# Binding the helix and loop face of an Rrf2 regulator

A methionine sits amid the binding site on our target, an Rrf2 family transcriptional regulator from Blautia, in a helix that also carries lysines and a glutamate. Nearby runs a glycine-rich loop. A 76-residue minibinder lays two helices against this surface. None of the binders here has been made or tested, so every structure and binding effect is a prediction.

Target sequence: MQLKLTTDYAIRTVVYLATQSGITSVAEIGSKMGISENYLMKVLKALKDAGLVAGYQGKRGGYAISKKPEEISLWDIVEVMEGTTKINRCLEADEFCSRHGTQFCAMRKYYQGLQKQMEEYLSGITIDKVLEKEAVG

Starting binder: GGPATEEEVVMATNELFNEVDNEYDAAMAENAAAVAARKGKGTTPEEEEAEKERITGKYMRKYGRRRSALRARLLQ

The predicted pose of the binder on its target:
Amino acid sequence: MQLKLTTDYAIRTVVYLATQSGITSVAEIGSKMGISENYLMKVLKALKDAGLVAGYQGKRGGYAISKKPEEISLWDIVEVMEGTTKINRCLEADEFCSRHGTQFCAMRKYYQGLQKQMEEYLSGITIDKVLEKEAVG
Amino acid sequence: GGPATEEEVVMATNELFNEVDNEYDAAMAENAAAVAARKGKGTTPEEEEAEKERITGKYMRKYGRRRSALRARLLQ
């Protein structure tokens, strides 16, 4: 199981922007975080639409974080970037199971428990905590 | 004459990125308005998501092509 590449890029982008005191160019984000600038267009659009970053026009334009690092969790970013956050199909809102899984509900119960733990764990990790553990230049 | 400085390249690239991003925002807003006008008729959620991905891919490629052309011009 892996997060999408764009989710990893989004986390890198938010972490980097959180270390900056002002507006950061797309070229700088790309070079410092190892992200192609065309992928940054997708990433920054999603982050901007979610209110996690703000875009600025002009020669000195770019992006800046729009919430305090302690107000942004890893879960917030994962939810923005992933099409679904459910670890198994049967956890979606429609509760779909191709086996009509009422006879095997015990497995779904364990998936629900893991899902909840993952959501709680990632929601408890804010960007300021990430910065305390990582030297970001 | 002569090659642009790194700062000049960054500034020109920022302006290009913003130009293409503004076009992208407008295309996404136009799509959202079209979806809203249908009031849930005529497309599935899956088709709506695919269209958003198509628009996104279009503008990612547009920026990539224009950025490459701009850099080639400024650094030659």
């Amino acid at each position: 199981m892996q997060l999408k590449l764009t989710t990893d890029y989004a986390i890198r982008t938010v972490v980097y922007l959180a270390t900056q005191s002002g507006i950061t160019s797309v070229a700088e984000i790309g070079s410092k975080m190892g992200i192609s600038e065309n992928y940054l267009m997708k990433v920054l659009k999603a982050l901007k639409d979610a209110g996690l970053v703000a875009g600025y026009q002009g020669k000195r334009g770019g992006y800046a974080i729009s919430k305090k690092p302690e107000e942004i969790s890893l879960w917030d970013i994962v939810e923005v970037m992933e099409g679904t956050t459910k670890i198994n199909r049967c956890l979606e809102a429609d509760e779909f199971c191709s086996r009509h899984g009422t006879q095997f509900c015990a497995m779904r119960k364990y998936y629900q428990g893991l899902q909840k733990q993952m959501e709680e764990y990632l929601s408890g990790i804010t960007i300021d905590k990430v910065l305390e553990k990582e030297a970001v230049g | 004459g002569g090659p642009a400085t790194e700062e000049e390249v960054v500034m020109a690239t920022n302006e290009l990125f913003n130009e293409v991003d503004n076009e992208y925002d407008a295309a996404m807003a136009e799509n959202a308005a079209a979806v809203a006008a249908r009031k849930g008729k005529g497309t599935t959620p899956e088709e709506e998501e695919a269209e958003k991905e198509r628009i996104t891919g279009k503008y990612m490629r547009k920026y990539g092509r224009r950025r490459s052309a701009l850099r080639a011009r400024l650094l030659q």

Each trial makes one edit to the running best, at first the starting binder, and is compared with it.

## Around the target's E37 and K42

Q: What does E53F, in binder helix 2, do?

A: It is predicted to weaken binding greatly. Binder E53 forms a salt bridge with target K42, while the variant has no reliable pose. Phenylalanine is bulky and uncharged, so losing that charge pair is a likely cause.

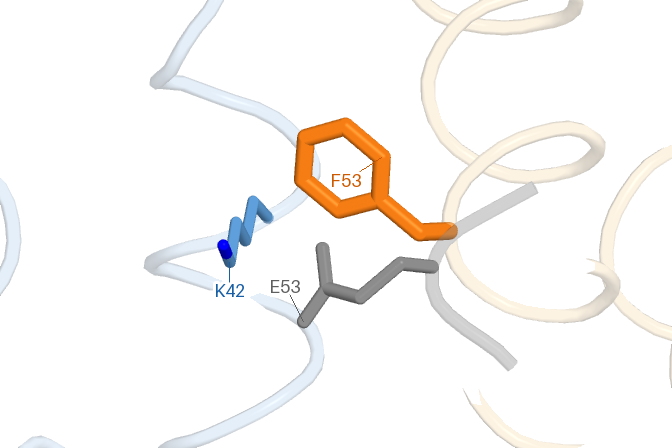
E53F beside target K42, with the old side chain gray, the new one orange and target residues blue. Throughout, dashed lines are the polar contacts of just the one model drawn; the discussion ignores those that don't recur across predictions.

Q: How does T13K, in helix 1, fare?

A: Predicted affinity falls sharply. Binder T13 only grazes target E37. A lysine might seem a natural partner for that glutamate, yet the complex can no longer be modelled with confidence. The old contact does not explain this, though the longer side chain may lack room.

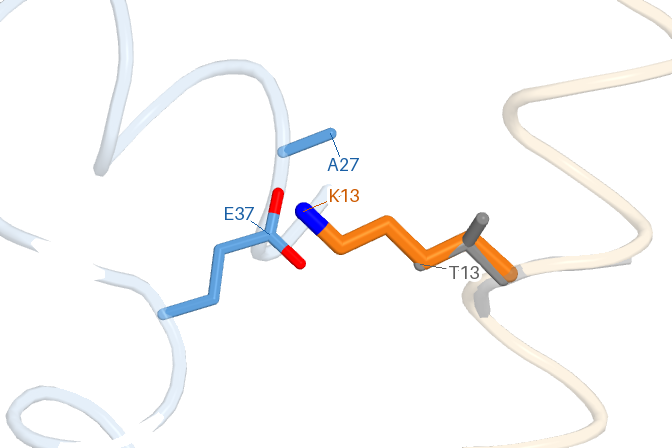
T13K laid onto the earlier pose, near target A27 and E37.

Q: What follows from Y63A in helix 2?

A: The edit is computed to be highly unfavorable. The binder's Y63 hydrogen-bonds to target E37 and rests against E37, N38 and M41. Alanine has neither the hydroxyl nor the ring, which probably explains why no dependable pose emerges.

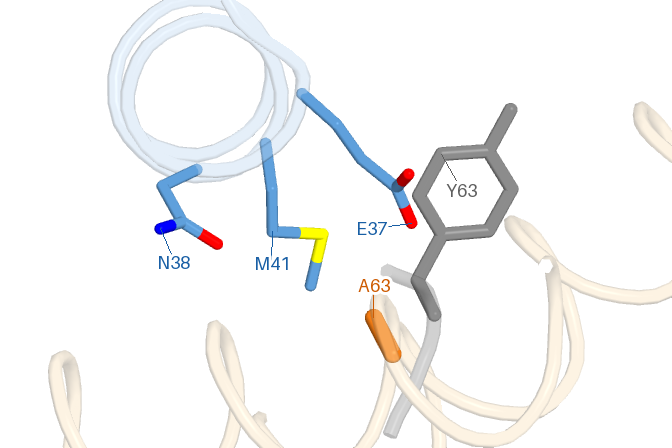
Binder Y63A with target E37, N38 and M41.

Q: And R67M, one turn along?

A: Predicted affinity is essentially unchanged, and R67 stays. Methionine still lies against target E37 but gives up arginine's salt bridge to it. Elsewhere, binder T13 gains contact with target V26 and A27, and binder F17 with L44. Binder E15 loses target K59, Y24 loses M41, and D21 loses its salt bridge to K48. These shifts may offset one another.

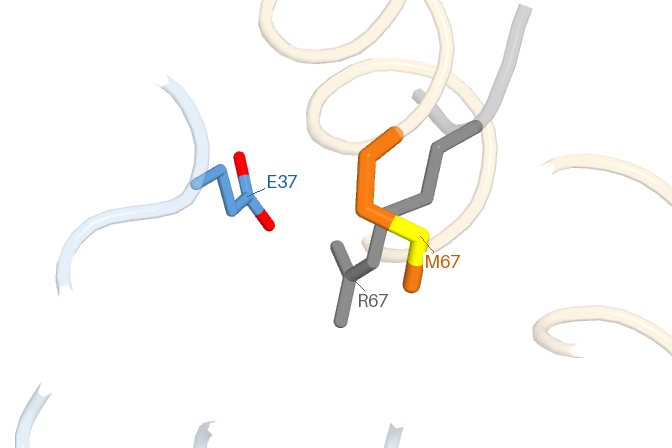
R67M next to target E37.

Q: What happens with Y63M in the binder?

A: Predicted affinity drops steeply, and the binder's placement becomes uncertain. Methionine offers more nonpolar bulk than alanine, but lacks tyrosine's flat ring and cannot replace its hydrogen bond to target E37. The two variants suggest that the ring, the hydroxyl or both matter.

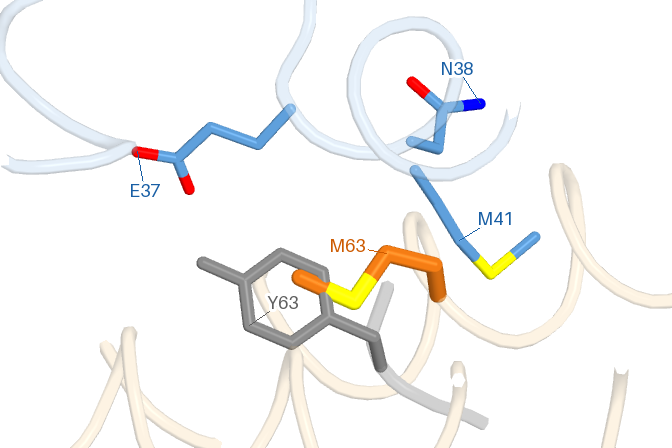
Binder Y63M with target E37, N38 and M41.

## The loop backbone and the surface by Y39

Q: What is the effect of N18Q in helix 1?

A: It is predicted to strengthen binding, and the variant becomes the running best. Asparagine touches target Q57. Glutamine keeps that contact, reaches G58 and hydrogen-bonds to its backbone. The extra methylene seems to bring the amide within range of a loop whose glycines leave the backbone exposed.

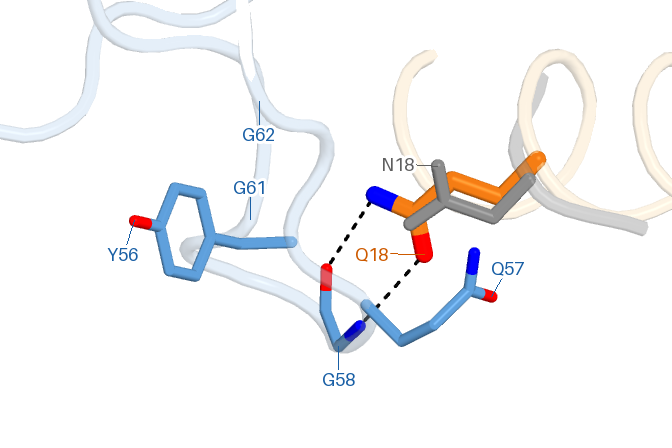
N18Q beside the target loop, including Y56, Q57 and G58.

Q: How does M60I, in helix 2, compare?

A: It is computed to be strongly unfavorable. Binder M60 stretches across target N38, Y39 and K42, whereas isoleucine meets only N38. Both are nonpolar, so the shorter, branched shape is the likely problem.

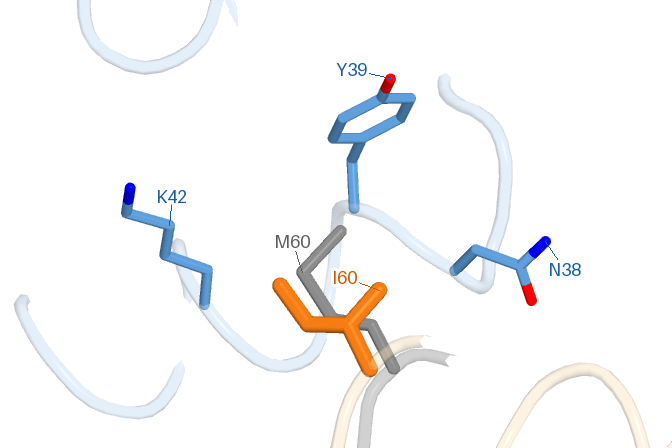
M60I against target N38, Y39 and K42.

Q: What about M60E?

A: This edit is predicted to weaken binding severely. Glutamate could in principle pair with target K42, but no trustworthy pose replaces methionine's packing on N38, Y39 and K42. Taken with isoleucine, this suggests the position needs both reach and a nonpolar end.

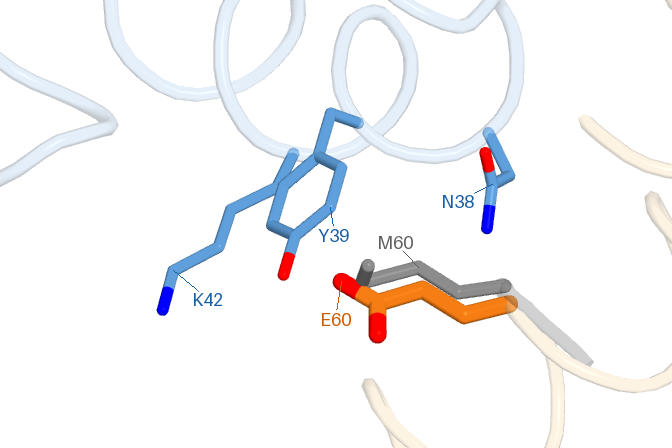
M60E laid onto the earlier pose, with target N38, Y39 and K42.

Q: Back in helix 1, what does Q18K do?

A: Predicted affinity falls a long way, and the pose is left in doubt. Glutamine's amide hydrogen-bonds to the backbone of target G58 while the side chain contacts Q57 and G58. Lysine replaces that amide with a positive charge, which may be unwelcome near the target's K48 and its basic loop.

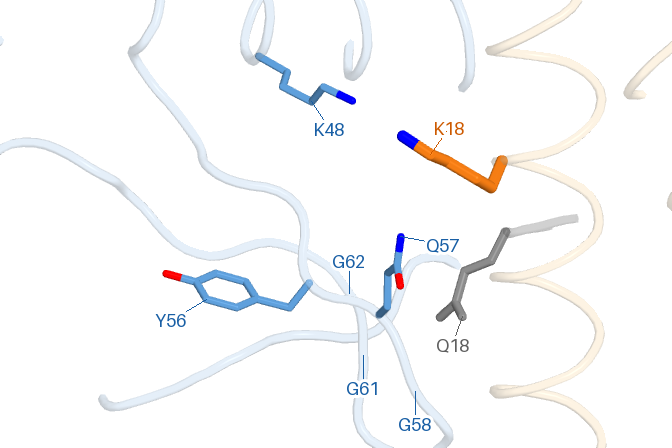
Q18K near target K48, Y56, Q57 and G58.

## The nonpolar patch around M41

Q: What comes of F17V in helix 1?

A: The change is computed to be very unfavorable. Binder F17 nestles against the target's V26, M41 and Y63, and with valine there is no credible pose. Valine is nonpolar too, but probably too small to span this patch.

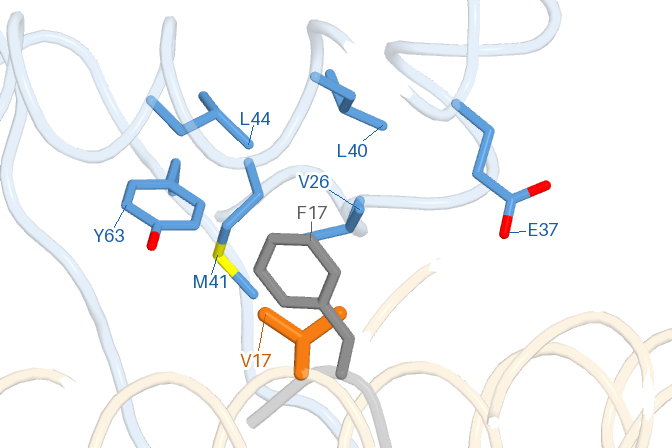
F17V among target V26, L40, M41, L44 and Y63.

Q: And F17R?

A: Predicted affinity again drops heavily, with no convincing placement of the binder. Arginine is large, but it would bring a charge to the largely nonpolar target surface of V26, M41 and Y63. Both variants point to a need for size and hydrophobicity together.

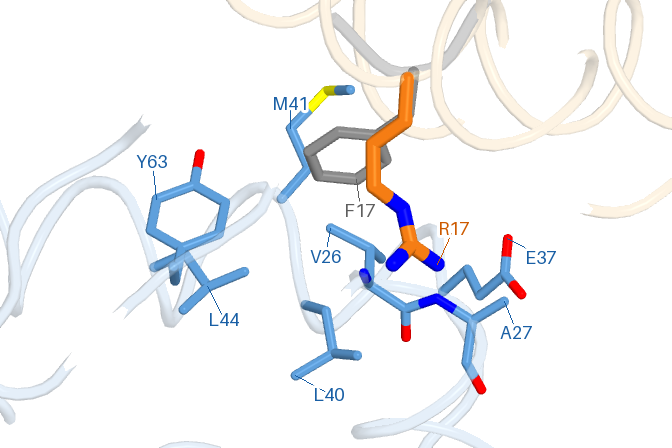
F17R laid onto the earlier pose, among target V26, L40, M41, L44 and Y63.

## Beside the target's K59

Q: How does M11E, in helix 1, turn out?

A: Predicted affinity rises, and E11 joins Q18 in the running best. Methionine and glutamate both lean on target K59, and no new salt bridge appears, so the contacts alone do not explain the gain. General attraction to the positive K59 and R60 is plausible.

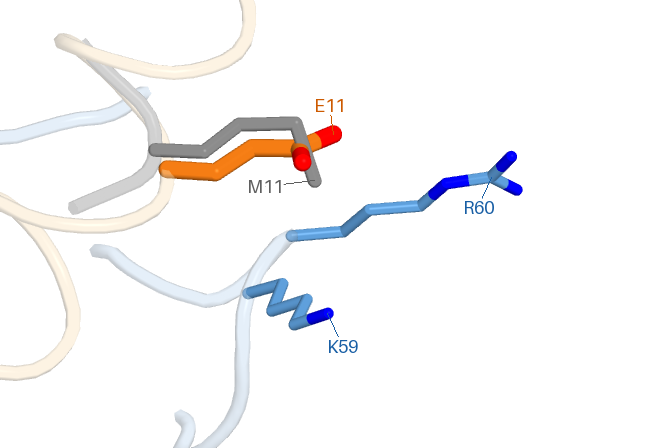
M11E beside target K59 and R60.

Q: What does E15G, a turn further on, do?

A: It is predicted to weaken binding greatly, leaving no well-defined pose. Binder E15 lies along target K59. Glycine removes that contact and a negative charge, and it also tends to destabilize helices. Any of these could contribute.

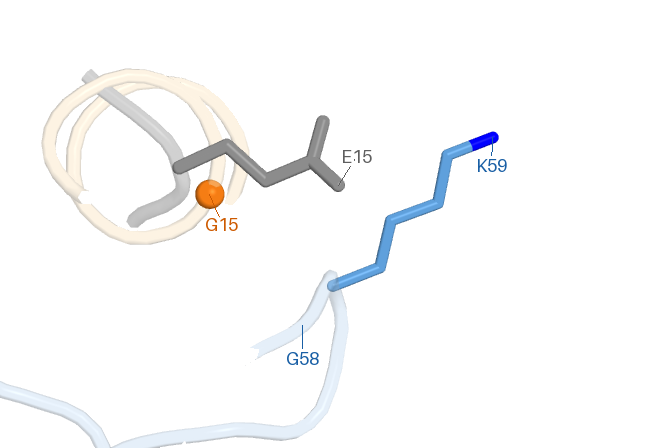
E15G laid onto the earlier pose, near target G58 and K59.

## Along binder helix 1

Q: What is the result of D21M?

A: It is computed to be favorable, and M21 is carried into the running best. Aspartate forms a salt bridge with target K48, whereas methionine settles against M41 and K45. Binder F17 also gains contact with target L44, while binder D25 comes close to the like-charged target D49. The added nonpolar packing apparently outweighs both the lost bridge and any repulsion.

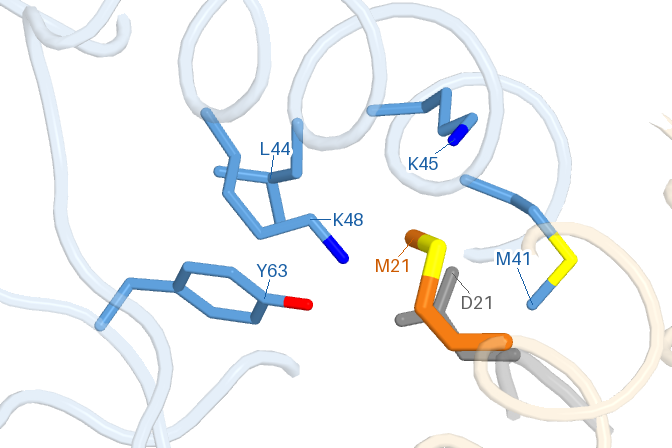
D21M with target M41, L44, K45, K48 and Y63.

Q: How does N22S fare?

A: Predicted affinity holds about steady, so N22 remains. Asparagine hydrogen-bonds to target Q57, while the shorter serine makes no lasting contact with the target. That bond seems to contribute little, perhaps because water can replace it.

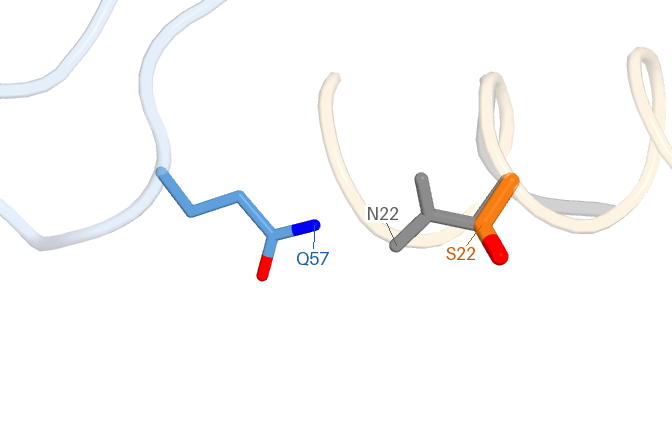
N22S beside target Q57.

Q: What does V10I do?

A: It is computed to be roughly neutral, and V10 is kept. Valine rests on target A27, while isoleucine only brushes S25 and A27. The extra carbon appears to find no useful packing.

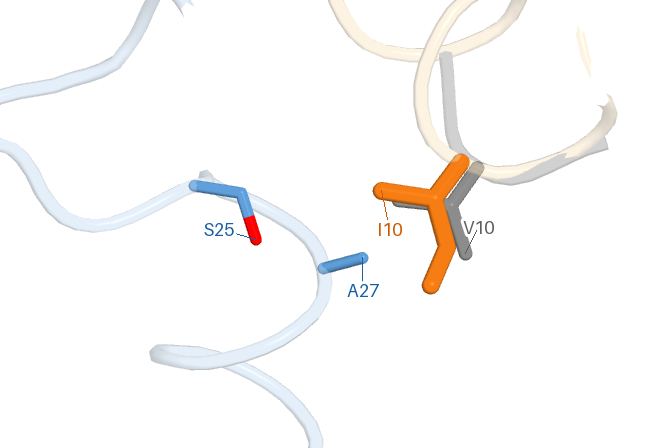
V10I near target S25 and A27.

## What this target wants

The best design overall carries M11E/N18Q/D21M. Its predicted affinity is far above the starting binder's, and its interface is modelled with confidence.

Final binder: GGPATEEEVVEATNELFQEVMNEYDAAMAENAAAVAARKGKGTTPEEEEAEKERITGKYMRKYGRRRSALRARLLQ

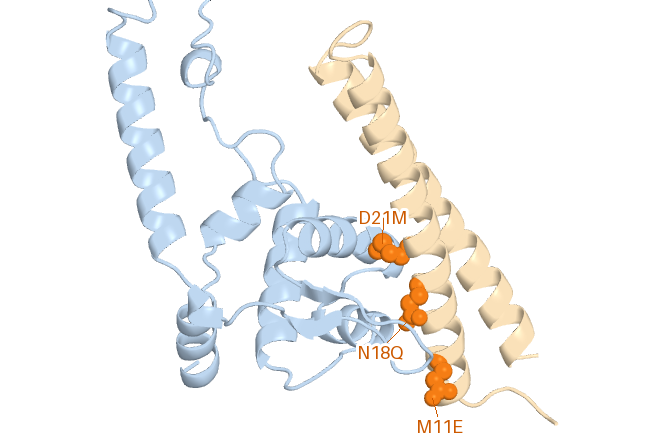
The final complex, with the target pale blue, the binder pale orange and the side chains that differ from the start as orange spheres.

The predictions favor a nonpolar center around target M41. Binder position 17 calls for a large hydrophobic side chain, with phenylalanine finally covering the target's V26, L40, M41, L44 and Y63. Methionine at 21 extends that packing to target K45. In helix 2, the predictions favor methionine at 60, across target N38, Y39 and K42, and tyrosine at 63, hydrogen-bonded to target E37.

Around this center, they favor glutamine at binder position 18 for the loop backbone, and glutamates at 11 and 15 by target K59 and at 53 by target K42. Salt bridges appear unequal: the edit removing E53's is costly, while those of binder D21 and R67 can be given up. Binder positions 10, 22 and 67 tolerate the substitutions tried.

The predictions argue against lysine at binder positions 13 or 18, glycine at 15, phenylalanine at 53, and smaller or charged replacements at 17 and 60. They also disfavor trading the binder's Y63 for alanine or methionine.